# Refining a minibinder against an anti-sigma factor antagonist

The starting design is a 77-residue minibinder that lays its first helix and several strands against a mostly helical surface of its target, an anti-sigma factor antagonist from Nostocales.

Target sequence: MQAVVDYPKITVISPQGCLNATNALEFETNLTKALAKDGISILLVDLESVESIDSVGLMALVSALKLAQKLGKRFSLCSVSPSLKIIFELTQLDRVFEICERKPVFEAACLSMEEATTMAYA

Starting design: GESEIIFRIADKDPKAYLILFIFILEKYEGKLEPRRIEEGGKVRKELIIRNLKNGEVYVFRKDKEKDIIEIRFFEIQ

In silico complex, binder last:
């Protein structure tokens, strides 16, 4: 017996350096394009290489969250540095965003779900 | 001549605070400067938002005992 299986599909965006006015529009566009693609159910933003974020960079993340909520898609952040954690804590955005510790842990959890599903149908 | 305005938002109304914070962000092309400060064995966390065009500064501090976020504004002029 075969069934249609809906796998979680993850897109990862890994910005680097300083998220500021020079690149925030491009960053926001990349997030919204990734969220808008058919077949994508999860967008993960890996902040490991982000050194700093200014107001427009933070607003790009908020805009992406709002779009993900409208599309019924999961939007998560990971690898948030101690400095960025202070920003999220004092803005209360840590109460709004889903934040996981590290990308490999998040991806491994999603991969294990795919492997379990594949075994069920093999 | 700097002036200081203290703005206090209760943690129990995060929707009102988020609206104010977004309003500040939308008006400013601003640098966000998180800081960890140690004084007398206590650790305090601050967020400084600095307007890059005019130098105006907002300083955010969370007072966990009173369940509020204190916002101080410094106007250069």
């Amino acid at each position: 017996m075969q069934a249609v299986v809906d796998y979680p599909k993850i897109t990862v965006i890994s910005p680097q350096g300083c998220l500021n006015a020079t690149n925030a529009l491009e960053f926001e566009t990349n997030l919204t394009k990734a969220l808008a693609k058919d077949g994508i159910s999860i967008l993960l933003v890996d902040l490991e290489s982000v050194e700093s974020i200014d107001s427009v960079g933070l607003m790009a993340l908020v805009s992406a969250l709002k779009l993900a909520q409208k599309l019924g898609k999961r939007f998560s952040l990971c690898s948030v540095s101690p400095s960025l954690k202070i920003i999220f804590e004092l803005t209360q955005l840590d109460r709004v965003f889903e934040i996981c510790e590290r990308k490999p842990v998040f991806e491994a959890a999603c991969l294990s779900m795919e492997e379990a599903t594949t075994m069920a149908y093999a | 001549g700097e002036s200081e305005i203290i703005f206090r938002i209760a943690d129990k109304d995060p929707k009102a605070y988020l609206i104010l914070f977004i309003f500040i962000l939308e008006k400013y092309e601003g640098k966000l400067e998180p800081r960890r400060i140690e004084e007398g064995g206590k650790v305090r966390k601050e967020l400084i938002i600095r307007n890059l065009k005019n130098g105006e500064v907002y300083v955010f501090r969370k007072d966990k005992e009173k369940d509020i976020i204190e916002i101080r504004f410094f106007e250069i002029q």

All structures and binding outcomes here come from prediction, and none has been measured.

Along the binder's helix, Tyr17, Leu18, Phe21, Ile22 and Leu25 cover a patch that includes target Leu58, Met59, Thr91, Leu93 and Val96. From the strands, binder Leu32, Pro34 and Leu47 gather around target Ile87. Binder Tyr28 and Gly30 hydrogen-bond through their backbones to target Ser55, while binder Asp11 and Lys45 form salt bridges with target Arg95 and Glu89, respectively.

Each step mutates the binder and compares the result with the baseline, the best design up to that point. Mutations carry forward only when they yield a new baseline.

## Step 1: Positions 45 and 47

The mutations are lysine 45 to glutamate and leucine 47 to isoleucine, both on the third strand. Lys45 rests on target Ile86 and pairs with Glu89, while Leu47 contacts target Ile87 and Leu90.

If both are introduced, the predicted verdict is severe impairment, and the binder can no longer be placed reliably. Glu45 may repel target Glu89, and isoleucine, which branches nearer the backbone, may fit poorly, but their effects cannot be separated.

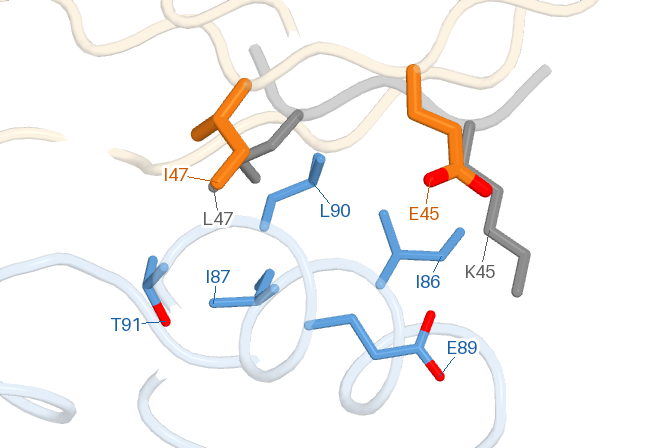
Leucine 47 to isoleucine and lysine 45 to glutamate, with old side chains in gray, new ones in orange, and target Ile86, Ile87, Glu89 and Leu90 in blue. Throughout, dashed lines are the polar contacts of just the one model drawn; the description keeps to bonds found in a majority of the models.

## Step 2: Positions 32 and 45

This step changes leucine 32 to isoleucine and lysine 45 to glycine. Leu32, on the second strand, lies against target Asp54, Ser55 and Ile87, and Lys45 supplies the bridge to target Glu89.

Against the baseline, the pair is computed to be far worse, again without a dependable bound structure. Glycine can offer neither packing nor charge and tends to destabilize strands, although the altered branching at position 32 may also contribute.

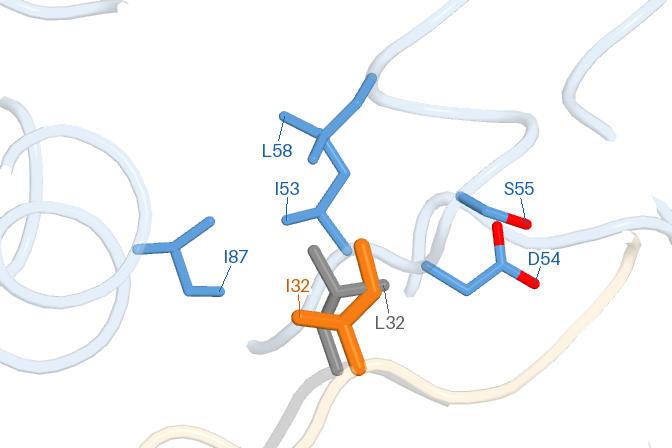
Leucine 32 to isoleucine, beside target Asp54, Ser55 and Ile87.

## Step 3: Positions 14 and 29

Next come proline 14 to serine, in the helix, and glutamate 29 to isoleucine, in a loop. Pro14 leans on target Arg95, whereas Glu29 only grazes target Ala21 and Ser55.

Given these mutations, binding is expected to be essentially unaltered, and the baseline stands. Ser14 brushes target Gln92 and Arg95, Ile29 brushes target Ser55 and Val56, and binder Ile22 loses contact with target Met59. Neither new side chain seems to bury enough surface to matter.

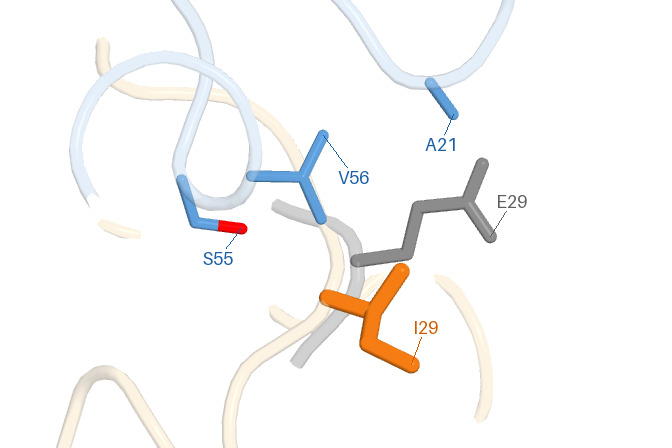
Glutamate 29 to isoleucine, near target Ala21, Ser55 and Val56.

## Step 4: Positions 11 and 17

The mutations are aspartate 11 to glutamate and tyrosine 17 to phenylalanine. From its loop, Asp11 hydrogen-bonds to target Gln92 and holds Arg95 by a salt bridge and a backbone hydrogen bond. In the helix, Tyr17 lies on target Thr91 and Gln92 and hydrogen-bonds to the backbone of Leu90.

Swapping in this pair is predicted to make a stronger binder, which becomes the baseline. Glu11 keeps both links to target Arg95, and Phe17 keeps the ring's packing, but the hydrogen bonds to target Gln92 and Leu90 disappear. A buried hydroxyl must shed its water, and the tyrosine's bond may not have repaid that cost. Either mutation, however, could account for the gain.

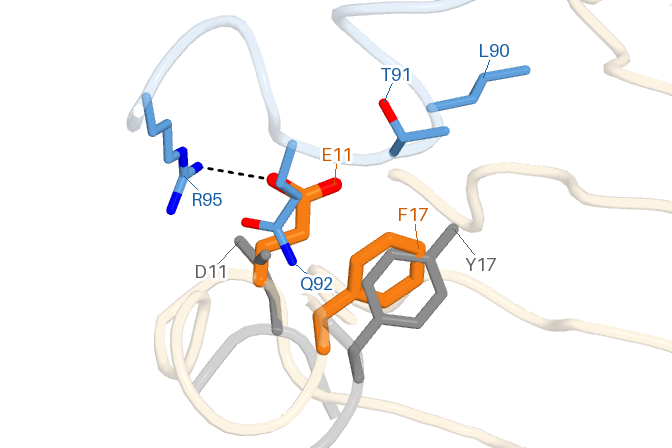
Tyrosine 17 to phenylalanine and aspartate 11 to glutamate, with target Leu90, Thr91, Gln92 and Arg95.

## Step 5: Position 14

The single mutation is proline 14 to leucine. In the current baseline, this helix residue makes only a glancing contact with target Gln92.

The leucine variant is expected to show stronger binding, and it becomes the baseline. Leu14 settles against target Gln92 and Arg95. It probably covers the nonpolar stems of these polar side chains, which the small serine of step 3 could hardly reach.

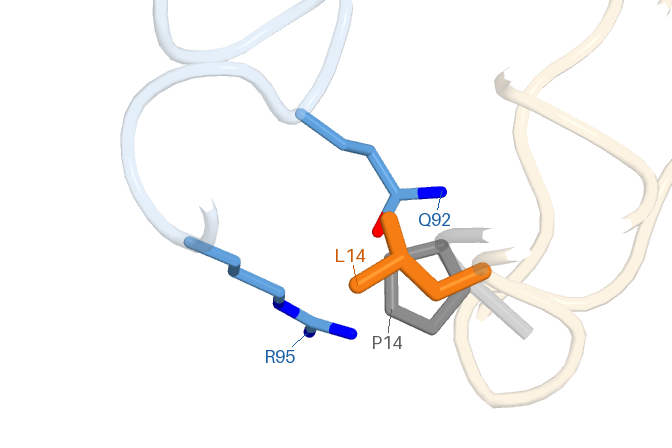
Proline 14 to leucine, beside target Gln92 and Arg95.

## Step 6: Positions 11 and 17

Glutamate 11 to glutamine is paired with phenylalanine 17 to asparagine. Glu11 now holds target Arg95 by a backbone hydrogen bond alone, and Phe17 covers target Thr91 and Gln92.

If these are introduced, the prediction is impaired binding, so neither is kept. Gln11 retains the backbone bond, and both new residues touch and hydrogen-bond to target Gln92, but contact with target Thr91 is lost at position 17. The added polar bonds may be a poor exchange for the ring's packing.

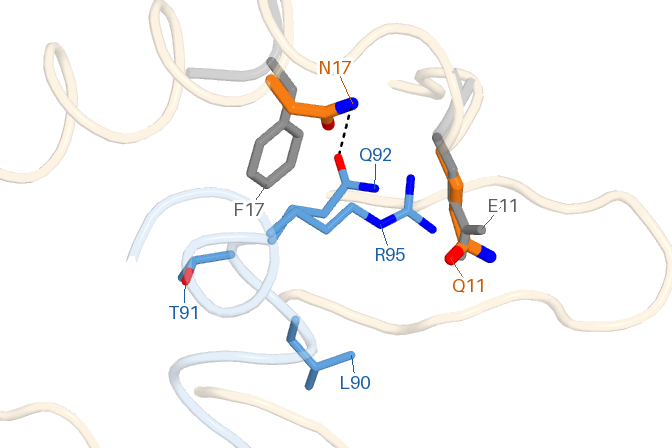
Glutamate 11 to glutamine and phenylalanine 17 to asparagine, with target Thr91, Gln92 and Arg95.

## Step 7: Positions 11 and 22

This step changes glutamate 11 to aspartate and isoleucine 22 to phenylalanine. Glu11 has its backbone bond to target Arg95, and Ile22, in the helix, now rests on target Val62.

The computed result is about equivalent to the baseline, which stays. Asp11 preserves the backbone bond, and Phe22 spans target Met59 and Val62, but a salt bridge between binder Lys62 and target Glu89 is lost. Gain and loss may cancel.

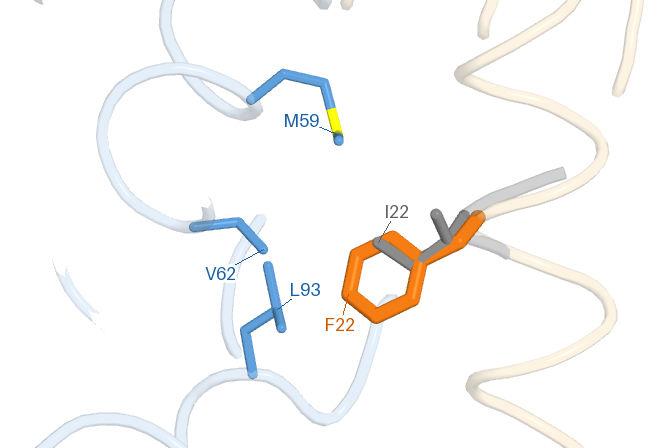
Isoleucine 22 to phenylalanine, near target Met59, Val62 and Leu93.

## Step 8: Positions 17 and 29

The mutations are phenylalanine 17 to tyrosine and glutamate 29 to arginine. Phe17 sits on target Thr91 and Gln92, and Glu29 now lies against target Val56.

Given this pair, the model expects greatly diminished binding. Tyr17 keeps the packing and regains its bond to the backbone of target Leu90, Arg29 still meets target Val56, and binder Leu14 also reaches target Val96. These contacts do not explain the drop. A penalty for burying the hydroxyl would agree with step 4, but the charge reversal could equally be responsible.

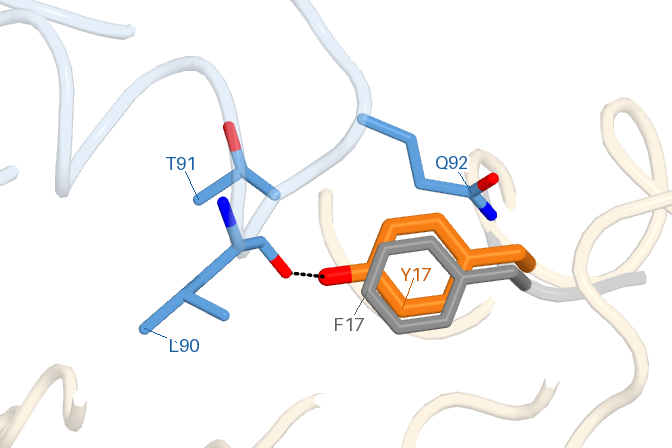
Phenylalanine 17 to tyrosine, beside target Leu90, Thr91 and Gln92.

## Step 9: Positions 12 and 47

Lysine 12 to proline accompanies leucine 47 to isoleucine. Lys12, in a loop, scarcely reaches target Arg95, while Leu47 presses on target Ile87 and Leu90.

Swapping these in leaves a much weaker predicted binder. Pro12 skims target Gln92 and Arg95, and Ile47 keeps the leucine's partners. Binder Glu11 loses its bond to target Arg95, and the helix contacts shift: Phe21 leaves target Leu93, Leu18 meets it, and Leu14 reaches target Val96. Proline may distort the loop, though Ile47 is also suspect because it featured in step 1.

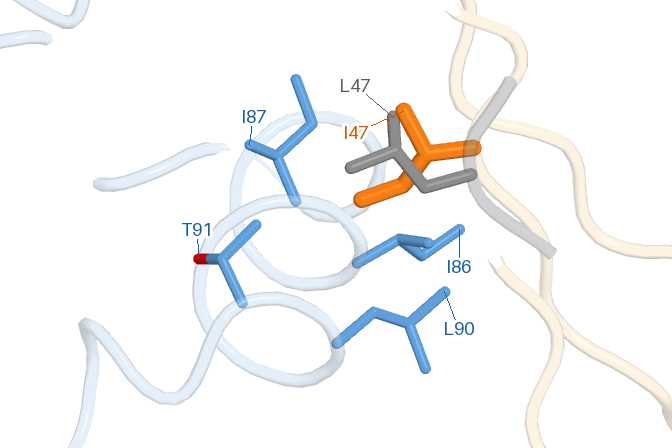
Leucine 47 to isoleucine, with target Ile86, Ile87, Leu90 and Thr91.

## Step 10: Position 34

The mutation is proline 34 to asparagine, on the second strand. The proline ring nestles among target Ser83, Ile86 and Ile87.

This variant is predicted to bind far more weakly than the baseline. Of those partners, Asn34 retains only Ile86. New contacts from binder Glu26 to target Met59 and from binder Lys62 to target Glu89 do not compensate. The compact, nonpolar ring probably suits this patch better than an amide and may also steady the backbone.

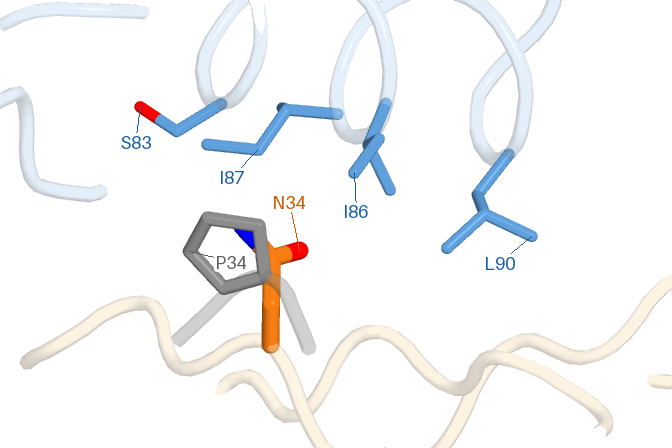
Proline 34 to asparagine, near target Ser83, Ile86 and Ile87.

## Step 11: Position 61

Here the change is arginine 61 to lysine, on the fourth strand, where Arg61 makes only marginal contact with target Leu90.

If lysine is introduced, the computed verdict is no appreciable change, and the baseline stays. Lys61 is just as peripheral, so exchanging one long, positive side chain for another presumably matters little.

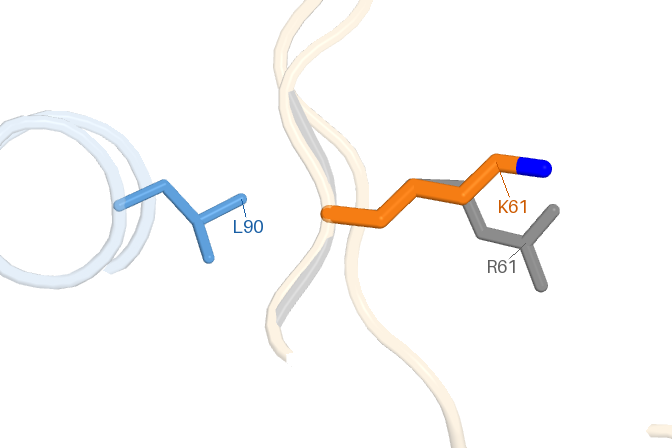
Arginine 61 to lysine, near target Leu90.

## Step 12: Position 11

The mutation is glutamate 11 to leucine, at the loop position whose backbone bonds to target Arg95.

Modelled binding comes out about level with the baseline, and Glu11 is retained. Leu11 makes the same backbone bond, suggesting that a negative charge is dispensable here.

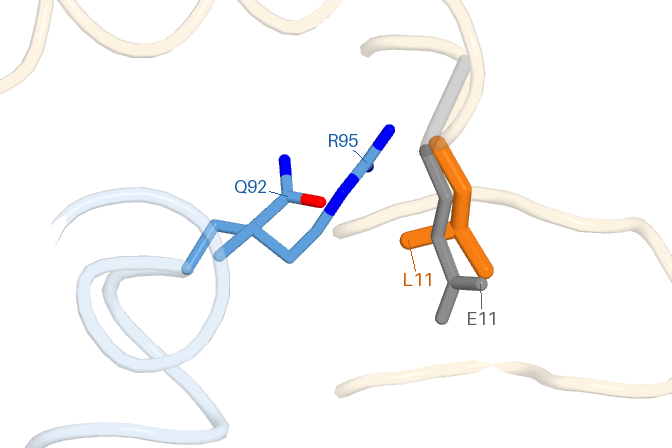
Glutamate 11 to leucine, beside target Gln92 and Arg95.

## Step 13: Position 11

This step changes glutamate 11 to glutamine alone, again starting from the backbone bond to target Arg95.

Given glutamine, expected binding is about the same, and the baseline is unchanged. Gln11 keeps that bond and adds packing against target Gln92, without evident benefit. Because this mutation is neutral alone, the loss in step 6 points to Asn17.

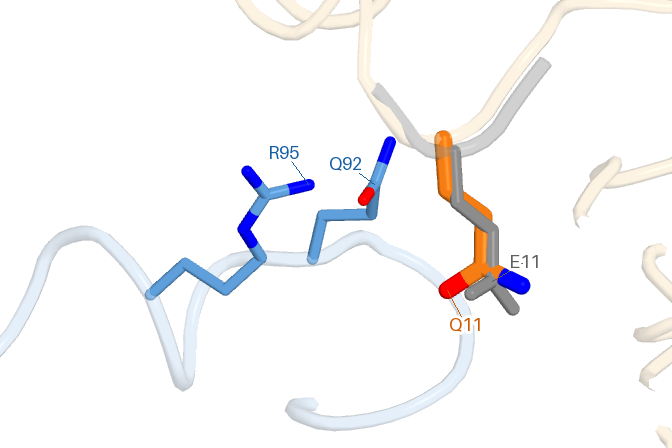
Glutamate 11 to glutamine, beside target Gln92 and Arg95.

## Step 14: Positions 11 and 60

The mutations are glutamate 11 to aspartate and phenylalanine 60 to leucine. Glu11 bonds to target Arg95, and Phe60, on the fourth strand, lies against target Leu90.

Swapping in both leaves a weaker binder in the prediction. Asp11 makes backbone bonds to target Gln92 and Arg95 and a salt bridge to the latter, and Leu60 still contacts target Leu90. However, binder Phe21 loses target Leu93, and binder Lys62 loses its bridge to target Glu89. Since position 11 has been tolerant, the smaller side chain at 60 is the likelier cause, though it is not tested alone.

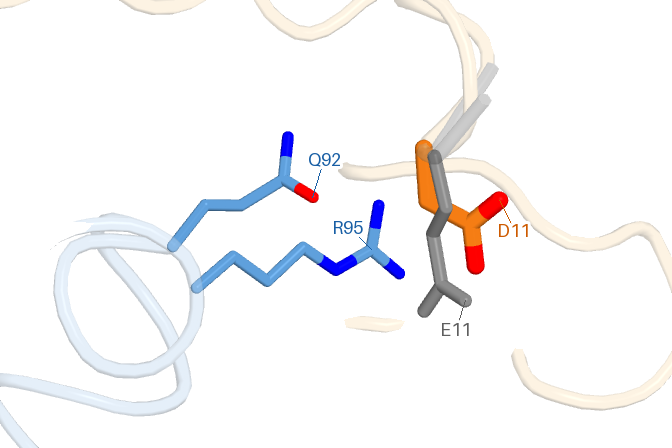
Glutamate 11 to aspartate, with target Gln92 and Arg95.

## Step 15: Position 22

The mutation is isoleucine 22 to leucine, where the helix meets target Val62.

The variant is expected to bind on a par with the baseline and is not carried forward. Leu22 touches the same valine, so rearranging a side chain of equal size apparently covers little new surface.

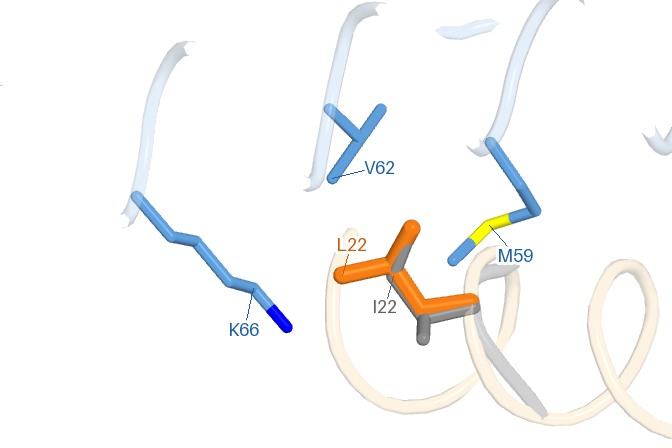
Isoleucine 22 to leucine, near target Met59, Val62 and Lys66.

## Step 16: Positions 21 and 22

Helix neighbors change together: phenylalanine 21 to leucine and isoleucine 22 to phenylalanine. Phe21 contacts target Leu58, Thr91 and Leu93, and Ile22 contacts target Val62.

If both are introduced, the predicted verdict is improvement, giving a new baseline. Leu21 gives up target Leu58 but keeps Thr91 and Leu93. Phe22 spreads across target Met59, Val62 and Leu93, and binder Glu26 gains contact with that methionine. Phe22 brought no net gain alongside Asp11 in step 7, so the smaller neighbor may be making room for its ring. Leu21 is not tested alone, which leaves this cooperation an inference.

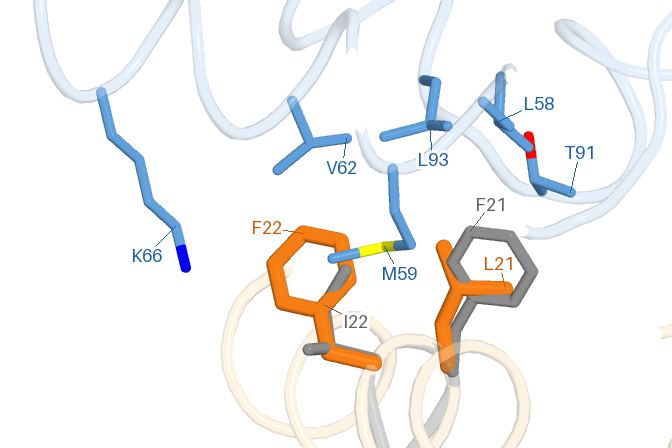
Phenylalanine 21 to leucine and isoleucine 22 to phenylalanine, with target Leu58, Met59, Val62, Thr91 and Leu93.

## Step 17: Positions 26 and 47

The mutations are glutamate 26 to aspartate and leucine 47 to glutamine. Glu26, in the helix, rests on target Met59, and Leu47 on target Ile87 and Leu90.

Compared with the baseline, computed binding is far worse, and no trustworthy bound arrangement emerges. A polar amide between hydrophobic target residues is a plausible cause, although the shorter Asp26 may also sacrifice packing.

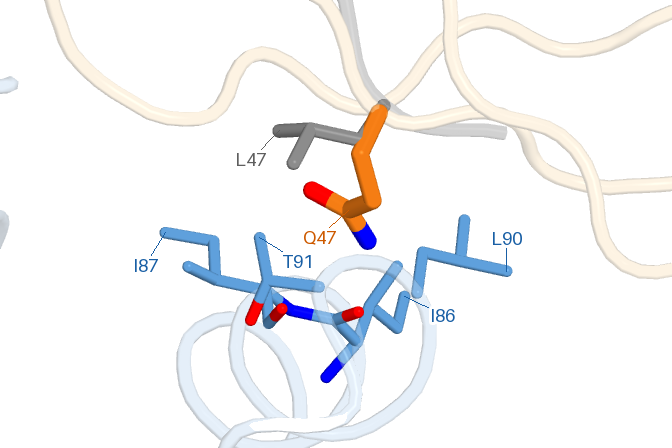
Leucine 47 to glutamine, with the variant superimposed on the earlier design's pose, beside target Ile86, Ile87, Leu90 and Thr91.

## The resulting design

The best design overall comes from step 16. It carries Glu11, Leu14, Phe17, Leu21 and Phe22, has a confidently modelled interface, and is predicted to bind far better than the start.

Final sequence: GESEIIFRIAEKDLKAFLILLFFILEKYEGKLEPRRIEEGGKVRKELIIRNLKNGEVYVFRKDKEKDIIEIRFFEIQ

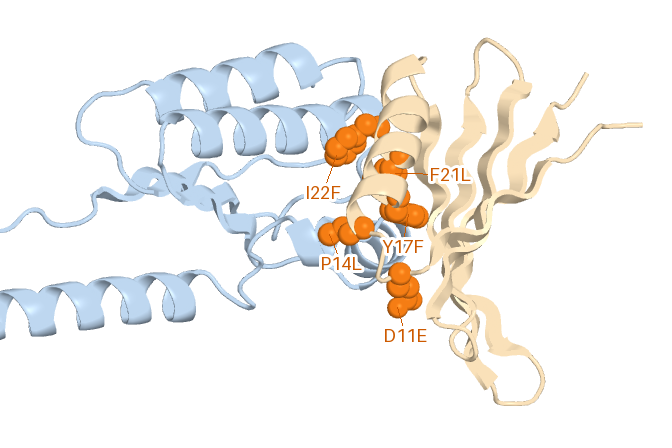
The whole final complex, with the target in pale blue, the binder in pale orange, and side chains that differ from the start as orange spheres.

## What this target wants from a binder

The predictions favor a hydrophobic helix face, with leucine at binder position 14 against target Gln92 and Arg95, and phenylalanine at 17 over target Thr91 and Gln92. Further along, they favor leucine at 21 beside phenylalanine at 22, together covering target Met59, Val62 and Leu93. Binder Leu18 and Leu25 complete this face, and the backbones of Tyr28 and Gly30 hold target Ser55, though none of these is varied.

On the binder's strands, the predictions favor keeping Pro34 against target Ile86 and Ile87. Paired mutations also argue, less directly, for retaining Leu32, Leu47, Phe60 and the positive Lys45 opposite target Glu89. Binder position 11 accepts varied side chains, and 61 accepts lysine or arginine.

The changes to avoid are polar amides at binder positions 17 and 34 and, with less certainty, tyrosine at 17 and isoleucine or glutamine at 47. On this surface, the predictions generally favor well-fitted nonpolar packing over additional hydrogen bonds.